# Shaping a minibinder against TATA-box-binding protein

A phenylalanine in a loop of TATA-box-binding protein offered a broad aromatic ring beside a site built largely from β-strands. Those strands mixed hydrophobic side chains with amides and positive charges. The starting design against this target was a 92-residue minibinder.

Target sequence: MATKPYCRNLVATVTFNCKLDLKHIANNARNAEYSPKRFSAVIMRIREPHTTALIFSSGKMICTGAKSEDDAWRATRKYAQIIKKLGYGELRHENFQIQNMVGSCDVRFPIRLEGLAANHQCFCTYEPEIFPGLVYRMVKPKVVLLIFVSGKVVVTGAKSRQTIHDAINAIYSILQQFRKP

Starting binder sequence: DNFSDSMKGYKDGNKEYYVDEDGDIVILQKLKDYISIFILDKENRSLNVFYFEDSVAVIASNGKVYKKKISKKEFLSSEFYKFLKEFLKKVK

Folding the sequences together gives this model.
């Protein structure tokens, strides 16, 4: 039986539409680090959802480490509230976007990648002398999958957990047809 | 030279965050099965880069893919990073 698909990486962005004094934020927030000689953003963390935010003086924020789009949204709202309480009461939380979700799954059987590539030529490239994984360009949902002989599958370019699940569900029946004995 | 040598960055466990001279965001993540790089520019064009053993797959936000057999040293080099930036600029 295949393992449950999971979100391996998520990057979200938000615009606060105001300039931020990063030293002020770092001095007055508990879980914030700011070392401008080493990095131009304040690094801030929250435990729930467990995430890391990169906060820039322009008012841009990048939120990483959430496990779903809903968690990313909730996390960015929490960071906004922390910043508001530090003197930015007019801060606007705008333009939230999921920039990337990477999902993983193990179908738990080896796969005849040669056969898969031959039978699904318009979707795949498989050049094992260059890269060990088969690249599958799925149309619905629109994602790119990396598929390995071991049964490991990586889903890239998703914007939601449902898209990761839909992609795995769509590819699973195809992969079963090319199971290695 | 590693691409990261000339960038301001922050290392946090298995993740490394960088901002390059163009303001593009770079997130490097070291996992058991691969090393990944995510690059995001100001126009929200992006690359997912996956390094497995001795080869790399580069997957753009528009679905374009590039694959190459390279060493880990080349993968992390400033020369390969320049290639990635040129590849990113072609994303529409």
């Amino acid at each position: 039986m295949a393992t449950k698909p999971y979100c391996r990486n998520l990057v979200a962005t938000v615009t606060f539409n105001c300039k931020l004094d990063l030293k002020h934020i770092a001095n007055n927030a508990r879980n914030a680090e700011y070392s401008p000689k080493r990095f131009s953003a304040v690094i801030m963390r929250i435990r729930e959802p467990h995430t890391t935010a990169l906060i820039f003086s322009s008012g841009k924020m990048i939120c990483t480490g959430a496990k779903s789009e809903d968690d990313a949204w909730r996390a960015t709202r929490k960071y906004a509230q922390i910043i508001k309480k530090l003197g930015y009461g007019e801060l606007r939380h705008e333009n939230f976007q999921i920039q990337n979700m990477v999902g993983s799954c193990d179908v738990r059987f080896p796969i005849r990648l040669e056969g898969l590539a031959a039978n699904h030529q318009c979707f795949c490239t498989y050049e094992p002398e260059i890269f060990p994984g088969l690249v599958y360009r799925m149309v619905k949902p629109k994602v790119v999958l990396l598929i390995f002989v071991s049964g490991k599958v990586v889903v890239t370019g998703a914007k939601s957990r449902q898209t990761i699940h839909d992609a795995i569900n769509a590819i699973y029946s195809i992969l079963q047809q090319f199971r290695k004995p | 030279d590693n691409f990261s040598d000339s960038m301001k960055g922050y290392k946090d466990g298995n993740k490394e965050y960088y901002v390059d001279e163009d303001g593009d965001i770079v997130i490097l993540q070291k996992l058991k099965d691969y090393i990944s790089i995510f690059i995001l520019d100001k126009e929200n064009r992006s690359l997912n880069v996956f390094y497995f053993e001795d080869s790399v797959a580069v997957i753009a936000s528009n679905g374009k893919v590039y694959k190459k057999k390279i060493s880990k040293k080349e993968f992390l080099s400033s020369e390969f990073y320049k290639f990635l930036k040129e590849f990113l600029k072609k994303v529409k």

That phenylalanine was the target's Phe131. Each variant below was made from the running best and compared with it. All structures and binding effects came from computation rather than measurement.

## 1. Asp12Gln

Compared with the starting design, the binder carrying Asp12Gln showed a predicted loss of affinity. Asp12, in the binder's first strand, had formed a salt bridge with the target's Arg45. The variant could not be placed reliably, but the missing negative charge was a plausible cause. Asp12 stayed.

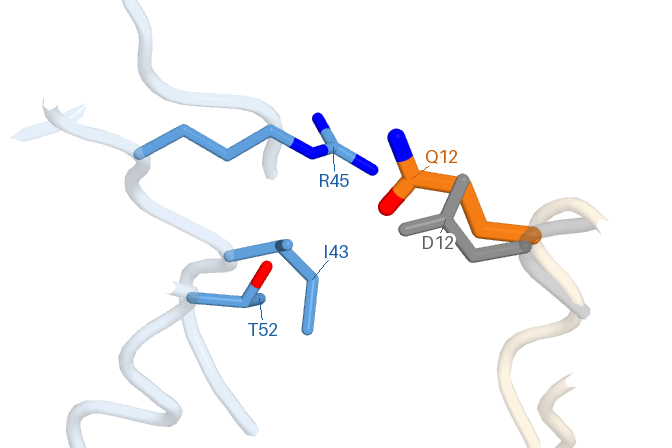
Asp12Gln overlaid on the earlier pose near target Ile43, Arg45 and Thr52, with the old side chain gray, the new one orange and target residues blue. These views use one predicted model apiece and draw its polar contacts as dashes; the text follows the consensus of the predictions, so the two can differ.

## 2. Gly9Arg + Phe38Tyr

According to the structural model, Gly9Arg + Phe38Tyr left binding essentially unaffected. Binder loop position 9 kept its backbone hydrogen bond to the target's Arg38, an interaction requiring no particular side chain. In strand 4, Tyr38 retained the phenylalanine's contacts with target Val11 and Asn100 but lost Gln99. Neither mutation was kept.

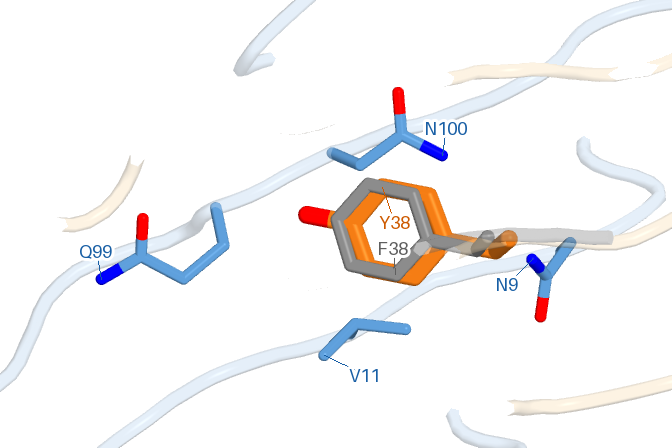
Phe38Tyr beside target Asn9, Val11, Gln99 and Asn100.

## 3. Leu40Ile + Val56Ile

For Leu40Ile + Val56Ile, the computed binding verdict was neutral. Binder position 40 still rested against the target's Gln99, and position 56 still only grazed Phe131. Both swaps preserved branched hydrocarbon side chains, which probably explained the tolerance. Neither was carried forward.

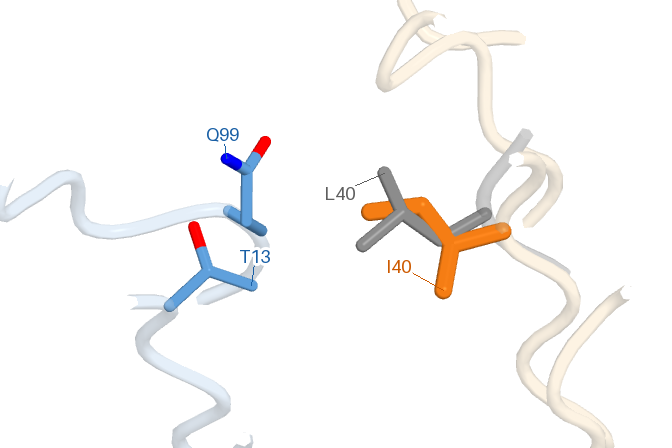
Leu40Ile beside target Thr13 and Gln99.

## 4. Asp33Glu

For predicted binding, Asp33Glu was harmful. Asp33, in a binder loop, had formed a salt bridge with the target's Arg8. Glutamate preserved the charge and added a methylene group, but with no dependable structure for the variant, the contacts could not explain the loss. The starting design remained the running best.

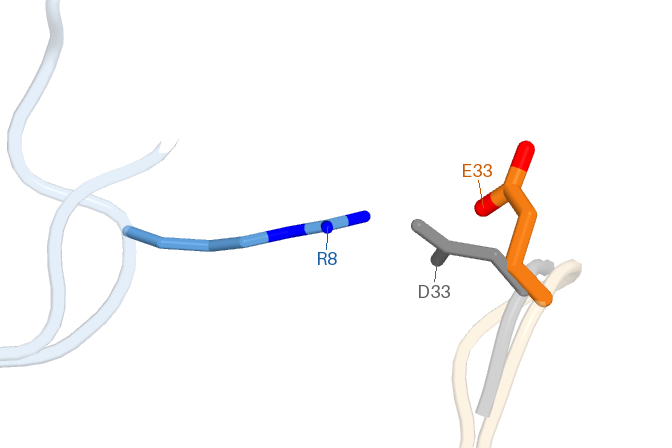
Asp33Glu overlaid on the earlier pose near target Arg8.

## 5. Leu31Phe + Lys67Ile

Against the running best, the binder carrying Leu31Phe + Lys67Ile showed a large gain in predicted affinity. Loop residue Phe31 lay against the target's Arg8, as leucine had, now offering an aromatic face to the cation. In strand 7, Ile67 gave up lysine's hydrogen bond to target Thr125 and salt bridge to Glu127, and nestled against Glu127, Ile130 and Phe131.

Improved packing may have outweighed the lost polar contacts, which included binder Asp33's salt bridge, though neither mutation could be credited alone. Both were carried forward.

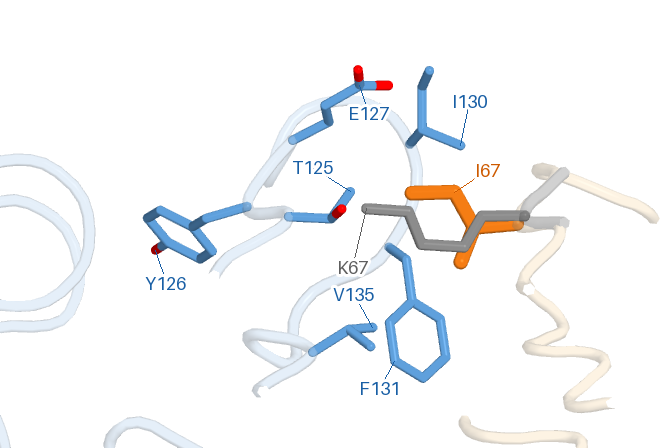
Lys67Ile among target Thr125, Glu127, Ile130 and Phe131.

## 6. Leu40His

In the model, Leu40His left binding about the same. Histidine in strand 4 touched the target's Gln99 just as leucine and isoleucine had, suggesting a permissive position. Elsewhere, binder Asp33 recovered its salt bridge while Asn44 lost its packing against target Gln99. Leu40 stayed.

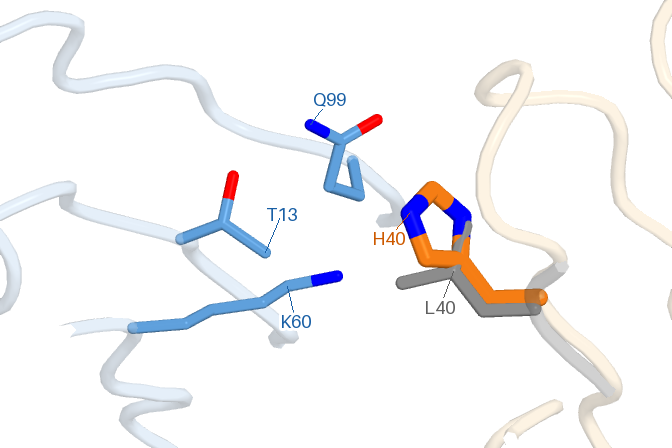
Leu40His near target Thr13, Lys60 and Gln99.

## 7. Ser36Gln

The predicted verdict on Ser36Gln was favorable. At this strand 4 position, both serine and glutamine hydrogen-bonded to the target's Asn9, and the variant also restored the salt bridge between binder Asp33 and target Arg8. The longer amide side chain may have reached its partner more comfortably. This became the running best.

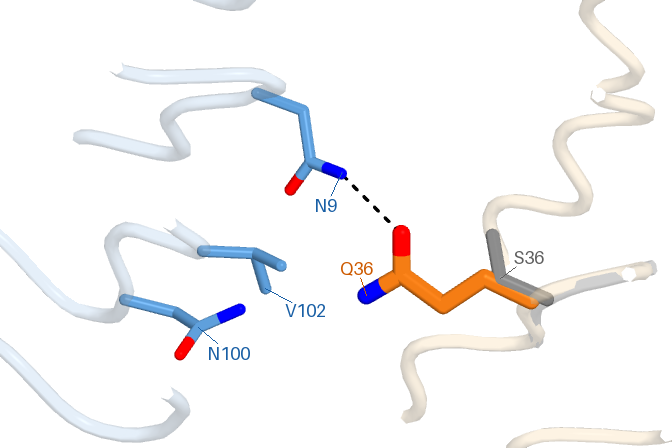
Ser36Gln beside target Asn9, Asn100 and Val102.

## 8. Val56Ala

For modelled binding, Val56Ala was very harmful. Both side chains only brushed the target's Phe131, so the contacts did not explain the result. Since isoleucine had been tolerated, bulk here may have supported the binder's own fold around strand 6. Val56 was retained.

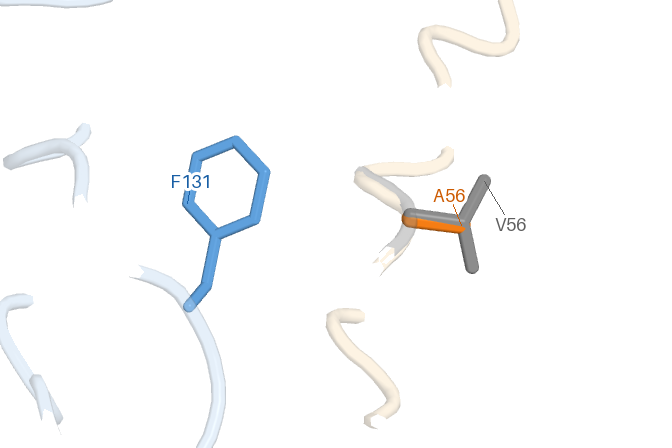
Val56Ala near target Phe131.

## 9. Ile25Lys + Asp33Glu + Lys42Glu

Relative to the running best, the binder carrying Ile25Lys + Asp33Glu + Lys42Glu gained predicted affinity. Lys25, in strand 3, preserved isoleucine's contacts with target Phe56 and Ile62, presumably through its hydrocarbon stem. Glu33 maintained the salt bridge to target Arg8. Binder loop position 42, previously without a stable partner, now formed a salt bridge with target Lys60.

That charge reversal was an attractive explanation, but it was never tested alone. All three mutations were kept, including Asp33Glu, which had been unfavorable by itself in an earlier background.

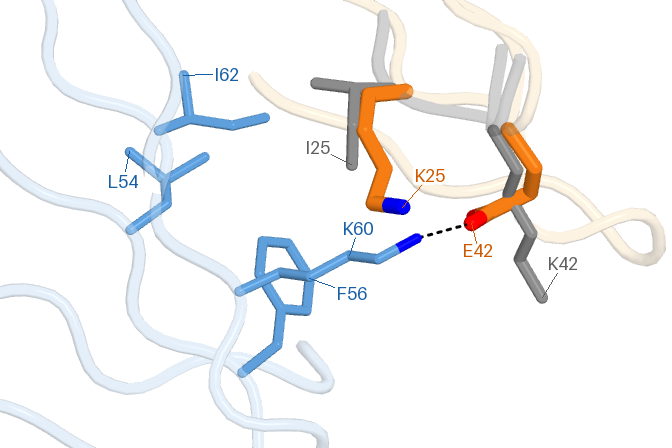
Ile25Lys and Lys42Glu with target Leu54, Phe56, Lys60 and Ile62.

## 10. Asn44Gly + Phe52Asp

According to the model, Asn44Gly + Phe52Asp increased binding. Gly44 lost asparagine's hydrogen bond from strand 5 to target Gln97. Loop residue Asp52 abandoned the ring's contacts with target Phe131 and Phe148 and merely skimmed Pro132.

These losses did not explain the gain. The binder may have settled differently, since its Tyr17, Ile27 and Gln29 picked up contacts with target Thr52, Thr64 and Asn9, respectively. Both mutations were carried forward.

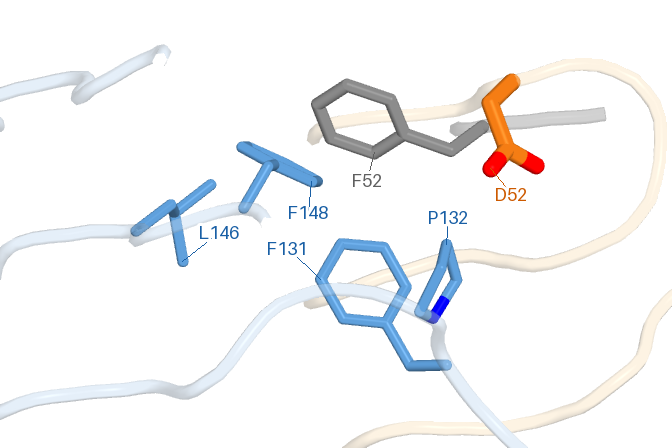
Phe52Asp near target Phe131, Pro132, Leu146 and Phe148.

## 11. Phe31Ala + Lys69Arg

For Phe31Ala + Lys69Arg, the computed verdict was strongly unfavorable. Binder Phe31 had leaned on target Arg8, and Lys69, in strand 7, on Ile130. No reliable arrangement emerged for the variant. Removing the ring was the more drastic chemical change, but either mutation could have contributed. Both were discarded.

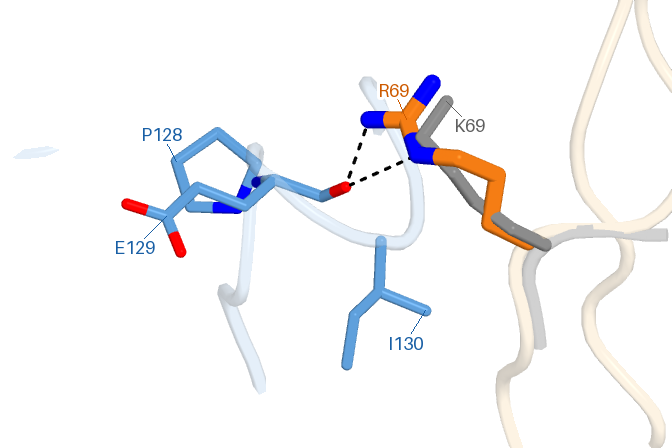
Lys69Arg near target Pro128, Glu129 and Ile130.

## 12. Gln29Thr + Lys69Val

For predicted binding, Gln29Thr + Lys69Val was severely harmful. Gln29, in binder strand 3, had hydrogen-bonded to target Asn9, while Lys69 had met Ile130. The shorter, β-branched replacements might have fallen short of those partners, although the variant's placement was too uncertain to tell. Neither was kept.

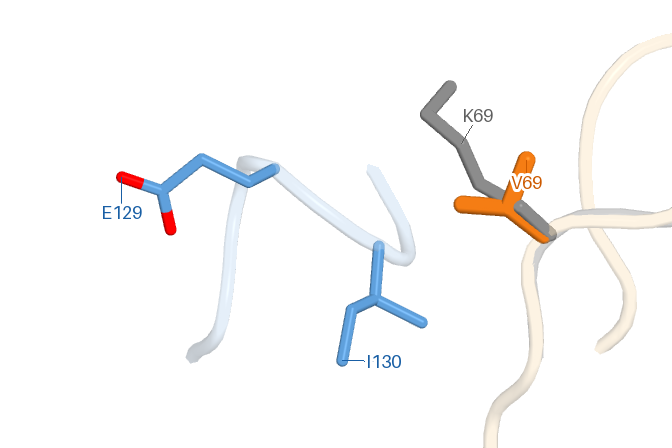
Lys69Val overlaid on the earlier pose near target Glu129 and Ile130.

## 13. Lys25Val

Compared with the running best, the binder carrying Lys25Val lost predicted affinity. Valine still touched the target's Ile62 but no longer reached Phe56. Isoleucine and lysine had each contacted both, suggesting that reach mattered more here than hydrophobicity alone. Lys25 stayed.

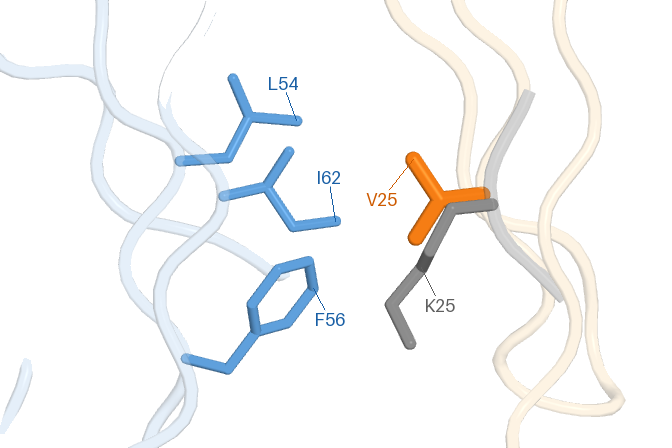
Lys25Val beside target Leu54, Phe56 and Ile62.

## 14. Tyr10Leu + Ile59Asp

In the model, Tyr10Leu + Ile59Asp sharply decreased binding. Tyr10, in binder strand 1, had hydrogen-bonded to target Glu33 and Arg45 while contacting Phe39 and Ile43. Ile59, in strand 6, had covered target Val144 and Leu146. The new complex was uncertain, but leucine lacked the hydroxyl for those bonds, and aspartate would have brought charge to a hydrophobic patch. Either could have been costly, and both were dropped.

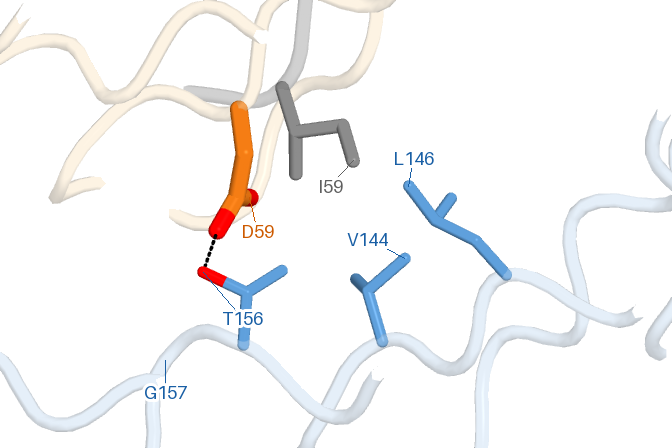
Ile59Asp near target Val144, Leu146, Thr156 and Gly157.

## 15. Glu33Tyr + Phe50Val

The predicted verdict on Glu33Tyr + Phe50Val was strongly unfavorable. Binder Glu33 had paired with target Arg8, and Phe50, in strand 5, had spanned target Val102, Leu146, Val154 and Thr156. The variant yielded no trustworthy structure. Lost charge, reduced hydrophobic coverage or both may have been responsible. Neither mutation was adopted.

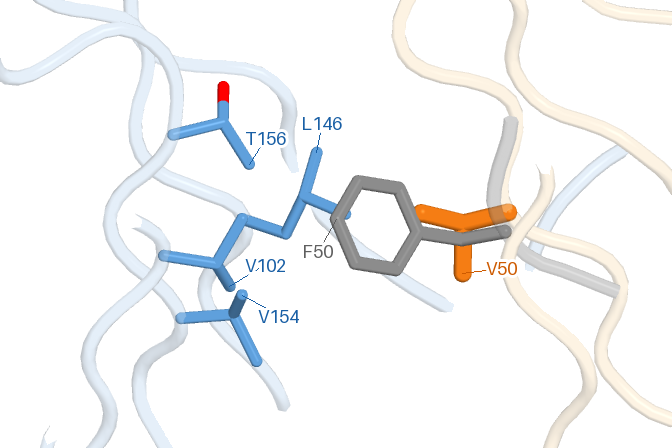
Phe50Val among target Val102, Leu146, Val154 and Thr156.

## The resulting design

The overall best was variant 10, predicted to bind far better than the start, with a confidently modelled interface. It carried Ile25Lys + Leu31Phe + Asp33Glu + Ser36Gln + Lys42Glu + Asn44Gly + Phe52Asp + Lys67Ile.

Final binder sequence: DNFSDSMKGYKDGNKEYYVDEDGDKVILQKFKEYIQIFILDEEGRSLNVFYDEDSVAVIASNGKVYIKKISKKEFLSSEFYKFLKEFLKKVK

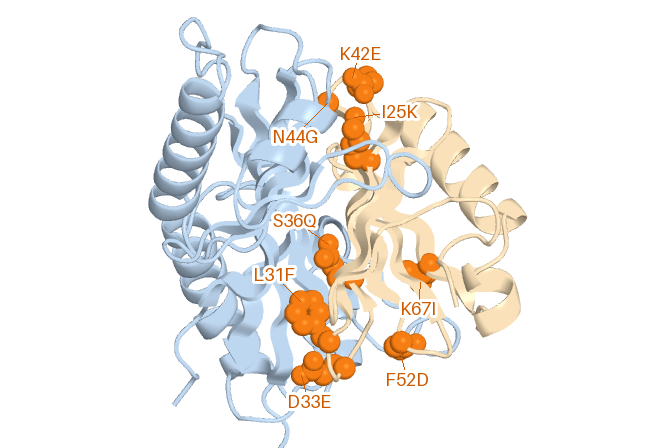
The final complex, with the target pale blue, the binder pale orange and side chains that differ from the start as orange spheres.

## What this target wanted from a binder

The predictions favored hydrophobic coverage of the target's strands and its Phe131 loop, supplied by binder Phe50, Ile59 and Ile67. They also favored acidic partners for the target's positive charges: binder Asp12 for Arg45, Glu42 for Lys60, and an acid at position 33, alongside aromatic Phe31, for Arg8. Binder Gln29 and Gln36 offered amides to target Asn9, while Tyr10 combined packing with hydrogen bonding.

Single mutations gave the clearest support for a negative charge at binder position 12, sufficient reach at 25, glutamine at 36 and more bulk than alanine at 56. Position 40 was tolerant, and the other preferences rested on contacts and combined mutations. The predictions argued against shortening side chains that spanned several target residues, placing an acid against the Val144 and Leu146 patch, or trimming a residue simply because it made little contact with the target.